Shaping a minibinder for the SIS domain of glutamine--fructose-6-phosphate aminotransferase

The target, from the Escherichia coli enzyme: ADELLSKVEHIQILACGTSYNSGMVSRYWFESLAGIPCDVEIASEFRYRKSAVRRNSLMITLSQSGETADTLAGLRLSKELGYLGSLAICNVPGSSLVRESDLALMTNAGTEIGVASTKAFTTQLTVLLMLVAKLSRLKGL

The starting binder, 65 residues long: QSAAYIKRVTRELIAILRLLKKNGGNASVAELKKRAPNFSDDQIESVIEIFRQYLTEDFDIPDEQ

A model of the two together, with the target as the first chain:
Amino acid sequence: ADELLSKVEHIQILACGTSYNSGMVSRYWFESLAGIPCDVEIASEFRYRKSAVRRNSLMITLSQSGETADTLAGLRLSKELGYLGSLAICNVPGSSLVRESDLALMTNAGTEIGVASTKAFTTQLTVLLMLVAKLSRLKGL
Amino acid sequence: QSAAYIKRVTRELIAILRLLKKNGGNASVAELKKRAPNFSDDQIESVIEIFRQYLTEDFDIPDEQ
Repeated sequence: ADELLSKVEHIQILACGTSYNSGMVSRYWFESLAGIPCDVEIASEFRYRKSAVRRNSLMITLSQSGETADTLAGLRLSKELGYLGSLAICNVPGSSLVRESDLALMTNAGTEIGVASTKAFTTQLTVLLMLVAKLSRLKGL
Repeated sequence: QSAAYIKRVTRELIAILRLLKKNGGNASVAELKKRAPNFSDDQIESVIEIFRQYLTEDFDIPDEQ
């Protein structure tokens, strides 16, 4: 995990709906706190366009279920496009996004308490900020 | 999401994570609420659970001045 993350020079985030908003917030953090350029894209737009892949780009997918069709399609396409690797952030272990990604970070925080969709935003932001902090550590600040 | 909103969420979330890191994941919702008044109790509980899930990971929480 640390070996892959230490090579990251760009972040590409794919998401739909509320997860897209989490990605957009985290873009500020990747750039200002870790010094890593970050692009955030709606998964349906990514899957249907020709794109230029940045050098040593990490594909991050944000989802709750890990089964969002457009996001899965984007991940699968990215594997043909020369990304450095893939990291899934989602709430369901063993989901398609988790199984098909090189790394996974789970937002599975206390299912007994009941997680509304608005709490999903907070948990995604927490995982994203902790990832930013990890990348910052690996790059020596 | 406005720039002001993003700045406030960032500041408050960093404050929560810094206190949790200082205390090894051991801080009450009431203590964290004082530092992040715009987070609900449920949101703070979620942050605690995620932090504890990744407690052993090596990372640097940004310092706030």

The site is largely helical and nonpolar. Binder helix 1 lies against target V25, Y28, W29, L125 and L129, and helix 3 runs from target T122 and T126 toward a strand bearing L105 and M106. The binder's tail loop reaches target M130, K134 and R137.

All structures and binding changes here are computed, not measured in the lab. Each design is made from the reference, the best binder so far, and its mutations carry forward only if it takes over that role.

Does P to I at position 62, where the binder's proline rests on target L33, disrupt association? Yes, association is predicted to weaken. The isoleucine meets target M130 instead, and binder E57 loses its salt bridge to target K134. Proline's rigid ring may help position the tail.

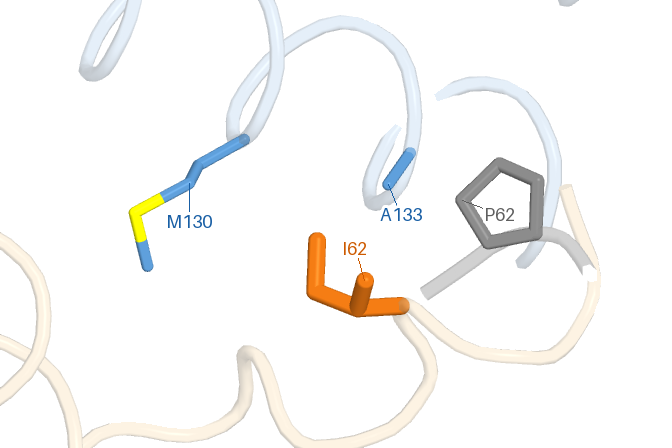
P to I at position 62, with the old side chain gray, the new one orange, and target M130 and A133 blue. Only one of the repeated predictions is pictured each time, with dashes for its possible hydrogen bonds; the text follows the consensus of the predictions, so the two can differ.

Does affinity improve with Y to H at position 5, V to W at 9, T to M at 10 and I to S at 50? Binder Y5 touches target F121, V9 grazes L125, T10 hydrogen-bonds to W29, and I50 sits among A109, T123, T126 and V127. No, predicted affinity drops sharply. Binder W9 reaches target T122, but H5 loses contact, M10 lacks the hydrogen bond, and S50 keeps only T126. Serine probably underfills that patch, though no mutation can be singled out.

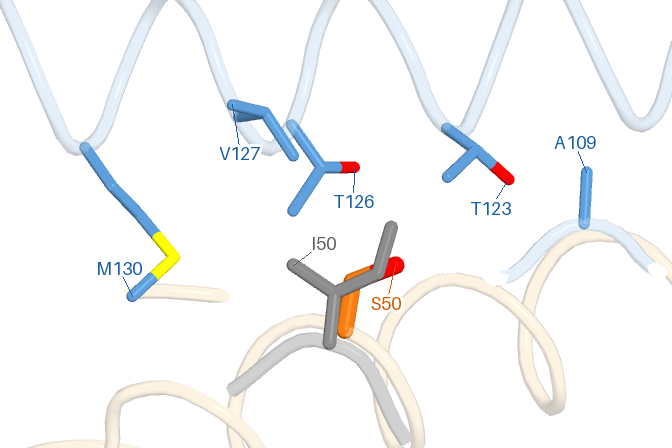
I to S at position 50, near target A109, T123, T126 and V127.

Would skipping I to W at position 6, I to L at 14, V to N at 47 and D to Q at 58 mean missing a better binder? Binder I6 lies on target V25 and Y28, I14 and V47 make marginal contact, and D58 pairs with target R137. No, modelled binding declines. Binder N47 hydrogen-bonds to target T122 and T126, but the pose shifts, W6 moves to target T18, T118 and F121, and Q58 loses the salt bridge. Tryptophan's bulk may displace helix 1.

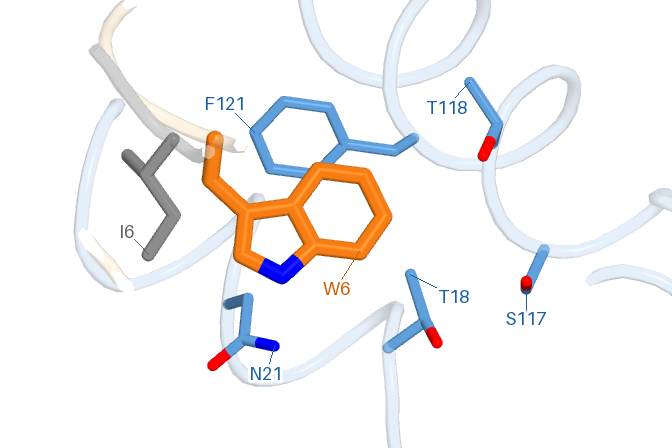
I to W at position 6, near target T18, T118 and F121.

Do Y to F at position 5 and F to L at 59 disrupt association? The original rings touch target F121 and target M130, A133 and K134, respectively. No, computed association is about the same. Both replacements stay nonpolar and keep these partners except A133, which may be why they are tolerated.

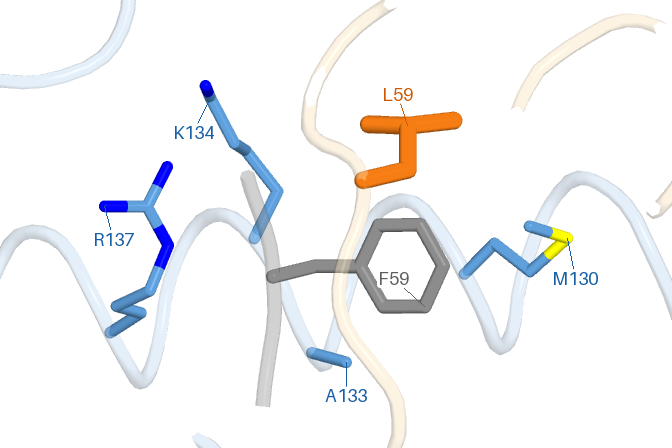
F to L at position 59, near target M130, A133 and K134.

Does I to L at position 50, over target A109, T123, T126 and V127, improve affinity? No, affinity is expected to drop. Leucine trades target A109 for T107, and binder Q53 loses its hydrogen bond to the target M106 backbone. The two side chains are equal in size, so branching probably matters.

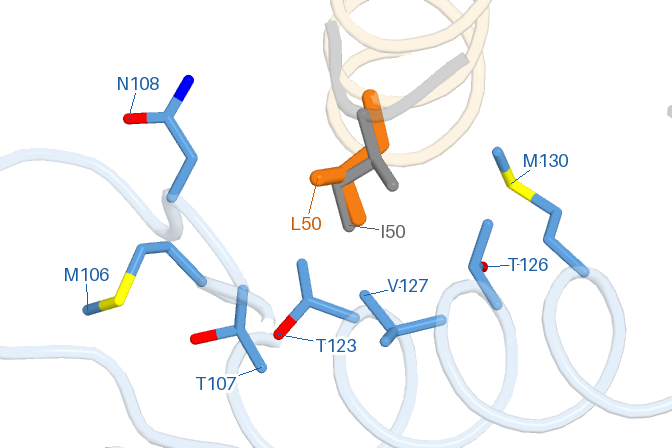
I to L at position 50, near target T107, T123, T126 and V127.

Would passing over P to F at position 62, the proline on target L33, mean missing a better binder? No, predicted binding declines. Like isoleucine, phenylalanine goes to target M130, and binder E57 loses its salt bridge. Nonpolar bulk seems a poor substitute for proline's shape.

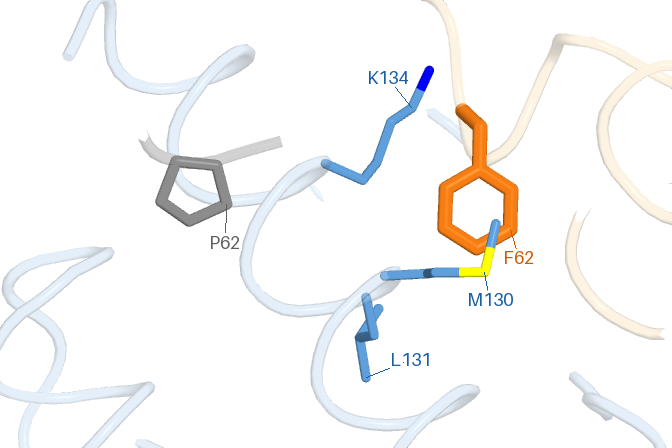
P to F at position 62, near target M130, L131 and K134.

Is association disrupted by A to E at position 30, F to K at 39, F to Y at 51 and D to E at 60? Binder A30 has no lasting contact, while F39 touches target T122, F51 brushes M130 and D60 meets R137. No, modelled association holds steady. Binder Y51 settles on target M130 and E60 gains a backbone hydrogen bond to A133, while K39 only skims T122. Gains and losses may cancel.

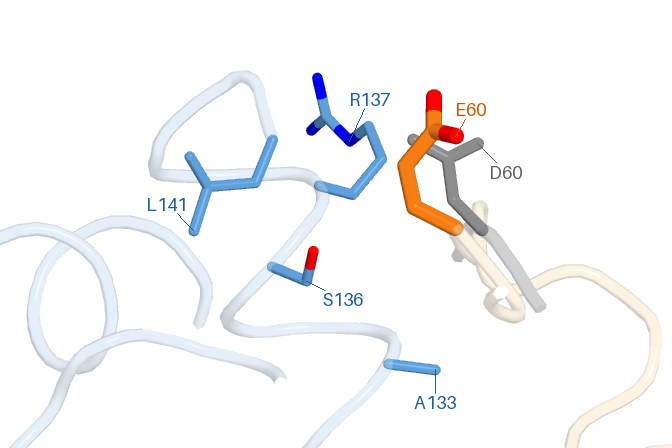
D to E at position 60, near target A133, S136 and R137.

Can I to F at position 6, against target V25 and Y28, improve affinity? No, computed affinity falls. The ring exchanges target Y28 for F121, and binder T10 loses its hydrogen bond to target W29. As with tryptophan, an aromatic here seems to unsettle helix 1.

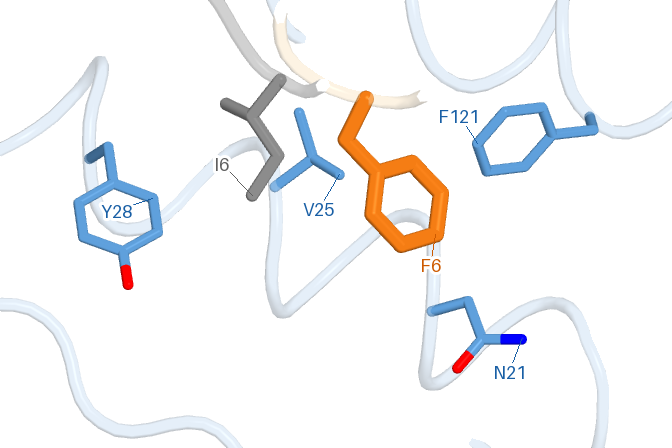
I to F at position 6, near target V25, Y28 and F121.

Would leaving out D to Q at position 42 with F to L at 59 mean missing a better binder? Binder D42 grazes target K119, and F59 lies on M130, A133 and K134. No, binding is predicted to decline. Binder Q42 has no lasting contact, and L59 swaps target A133 for L105. The contacts do not reveal which mutation is responsible.

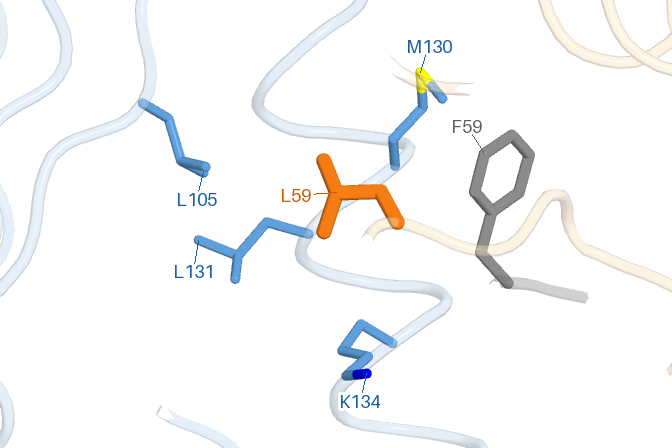
F to L at position 59, near target L105, M130 and K134.

Do I to E at position 6, T to W at 10, E to M at 49 and Y to L at 54 disrupt association? Binder I6 touches target V25 and Y28, E49 touches A109, and T10 and Y54 hydrogen-bond to W29 and the M106 backbone, respectively. Yes, modelled association weakens. Both hydrogen bonds vanish, binder M49 only brushes target N108, and E6 puts a charge beside target V25 and F121. Any of these could be costly.

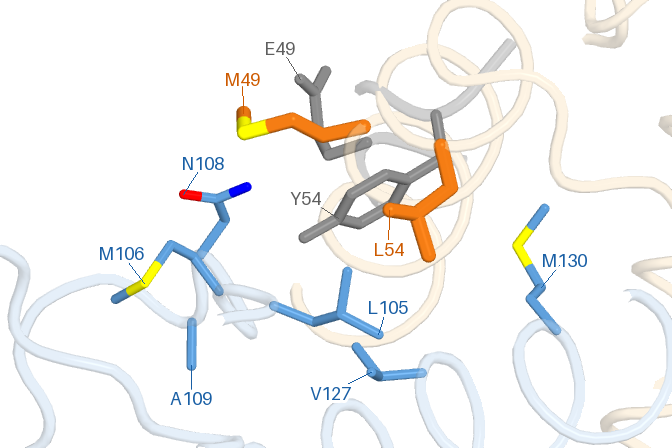
Y to L at position 54 and E to M at 49, near target M106, N108, V127 and M130.

Does Q to V at position 53, where glutamine hydrogen-bonds to the target M106 backbone, improve affinity? No, predicted affinity is steady. Valine rests on target A109 instead, suggesting that nonpolar contact can stand in for that bond.

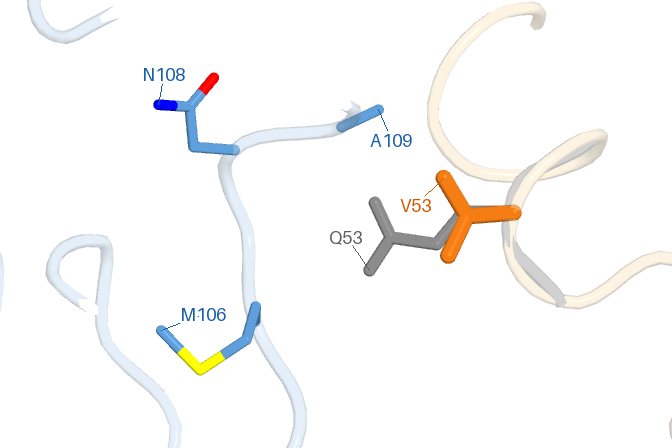
Q to V at position 53, near target M106, N108 and A109.

Would skipping D to Q at position 42 with S to A at 46 mean missing a better binder? Both old residues graze target K119, the serine also A109 and T123. Yes, predicted binding is slightly better, and this becomes the reference. Binder A46 fits against target K119, while Q42 makes no lasting contact. Alanine may suit both the helix and the lysine's hydrocarbon stem, though its effect is not isolated.

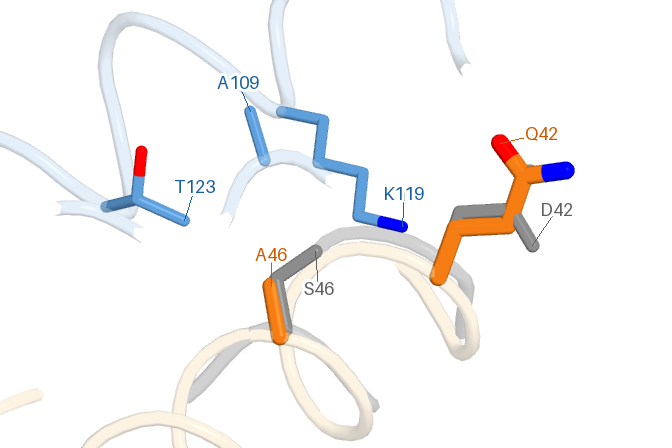
S to A at position 46 and D to Q at 42, with target A109, K119 and T123.

Do Q to D at position 42 and I to L at 61 disrupt association? Binder Q42 is free of the target, and I61 skims target A133. No, computed association is essentially unaffected. Binder D42 brushes target K119 and L61 still skims A133, so both positions appear peripheral.

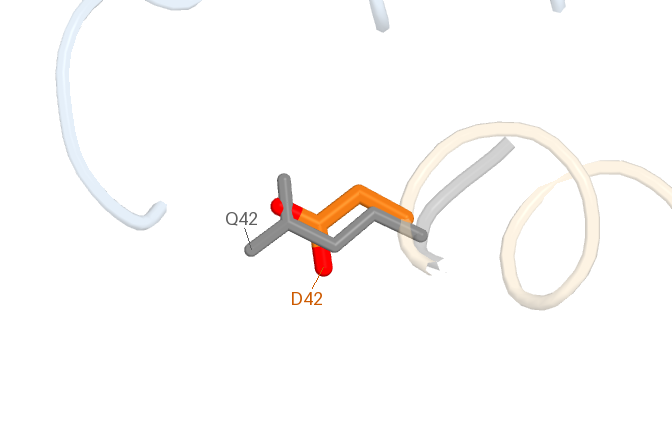
Q to D at position 42, with no target residue close enough to draw.

Does affinity improve with Y to V at position 5, F to L at 39, V to N at 47 and F to E at 59? The first three make only glancing contact, while binder F59 lies on target M130, A133 and K134. No, modelled affinity drops. Binder N47 hydrogen-bonds to target T122 and T126, and E59 forms a salt bridge with K134, but the pose shifts and binder T10 leaves target W29. Both designs with N47 shift, hinting that its bonds come at a price.

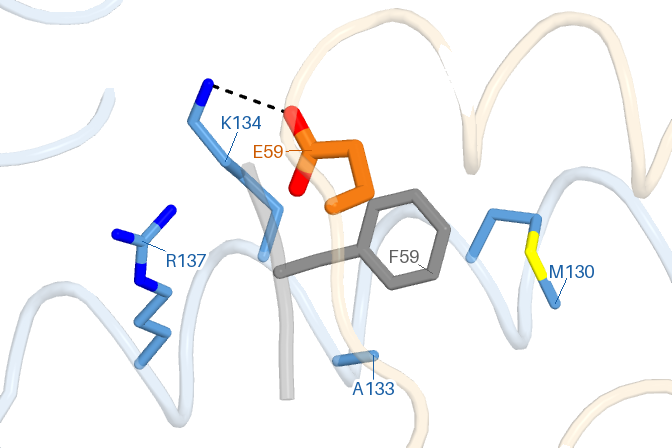
F to E at position 59, near target M130, A133 and K134.

Would passing over A to M at position 3, Q to M at 53, D to E at 60 and E to Y at 64 mean missing a better binder? Binder A3 and E64 lack lasting contacts, Q53 bonds to the target M106 backbone, and D60 meets target R137. Yes, predicted binding is far better, making this the reference. Binder M3 reaches target Y28, M53 lies on M106 and A109, E60 stays on R137, and Y64 grazes L33. Together they plausibly extend the nonpolar interface.

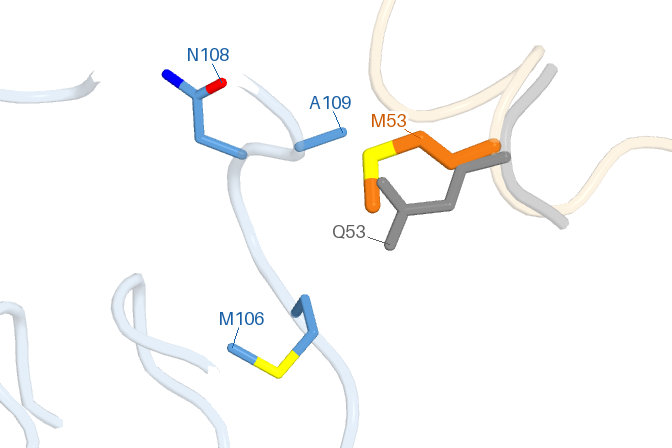
Q to M at position 53, near target M106, N108 and A109.

Does Y to F at position 5, now in light contact with target F121, disrupt association? No, association is expected to stay about level. Phenylalanine sits more fully on that ring, and the hydroxyl seems dispensable.

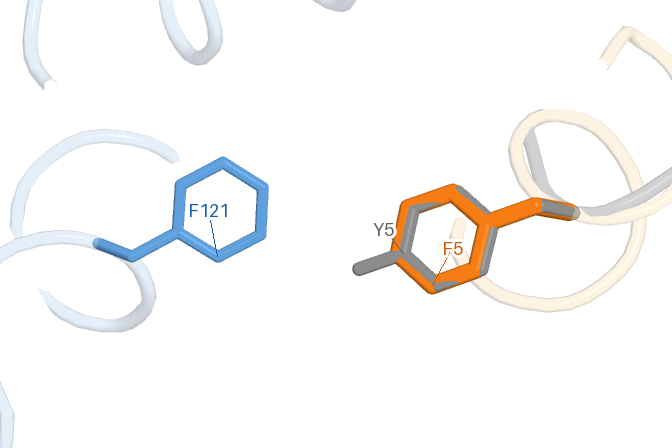
Y to F at position 5, near target F121.

Can M to E at position 3, Q to D at 42, M to Q at 53 and Y to E at 64 improve affinity? Binder M3 touches target Y28, M53 touches M106 and A109, Y64 grazes L33, and Q42 is free. No, computed affinity falls steeply. Binder Q53 hydrogen-bonds to target M106 and N108, and D42 brushes K119, but E3 and E64 lose contact. Lost nonpolar packing is a likely cause, and the retained binder E60 does not compensate.

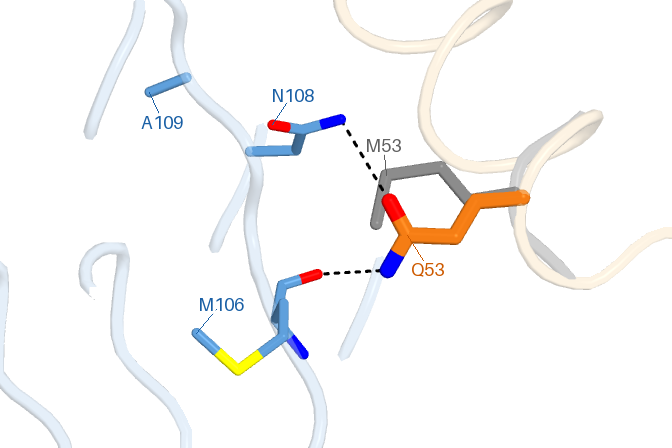
M to Q at position 53, near target M106, N108 and A109.

Would leaving out F to L at position 59 alone, the ring on target M130, A133 and K134, mean missing a better binder? Yes, modelled binding is slightly better, and this becomes the reference. Leucine only skims target M130 and A133, while binder F51 and Y54 close onto M130. It may make room for them, but this seems to depend on context, since earlier designs containing it come out level or worse.

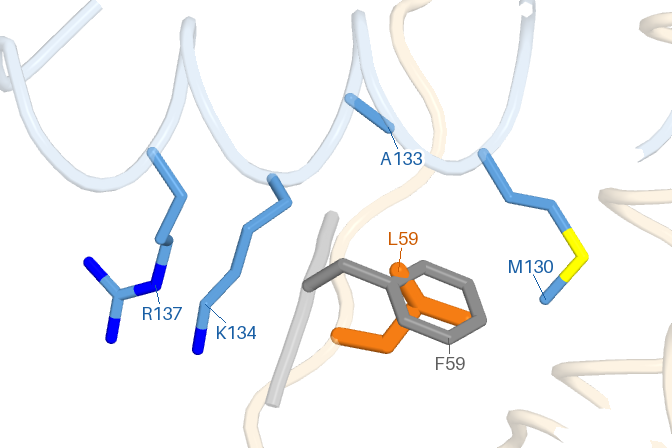
F to L at position 59, near target M130, A133, K134 and R137.

That design is the best overall, predicted to bind far better than the start, with a confidently modelled interface. It carries the new residues M3, Q42, A46, M53, L59, E60 and Y64: QSMAYIKRVTRELIAILRLLKKNGGNASVAELKKRAPNFSDQQIEAVIEIFRMYLTEDLEIPDYQ

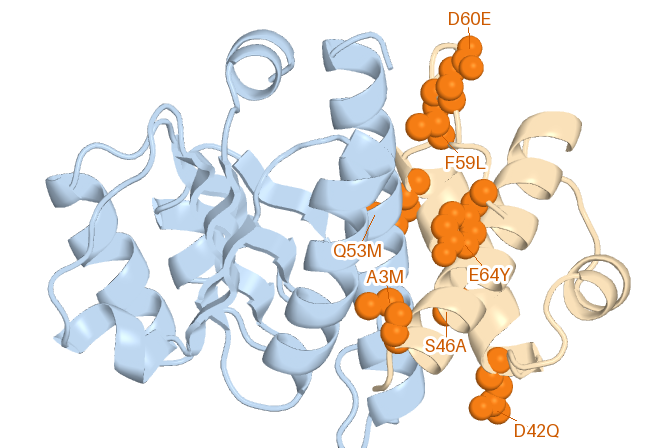
The final complex, with the target pale blue, the binder pale orange and side chains that differ from the start as orange spheres.

On binder helix 1, the predictions favor isoleucine at 6 against target V25 and Y28, threonine at 10 bonded to W29, and the untouched leucines at 13 and 17 on L129. On helix 3, they favor isoleucine at 50 over target T123, T126 and V127, tyrosine at 54 bonded to the M106 backbone, and perhaps alanine at 46. Methionines at 3 and 53 and tyrosine at 64 are favored as a group; in the final model, binder M3 and Y64 meet target Y28, and M53 meets N108. The tail does best with proline at 62 and, narrowly in this setting, leucine at 59.

The predictions argue against aromatics at binder position 6, leucine at 50 and large nonpolar residues at 62. Less certainly, because they appear only alongside other mutations, they disfavor serine at 50, asparagine at 47, bulky residues at 10 and glutamate at 3, 59 or 64.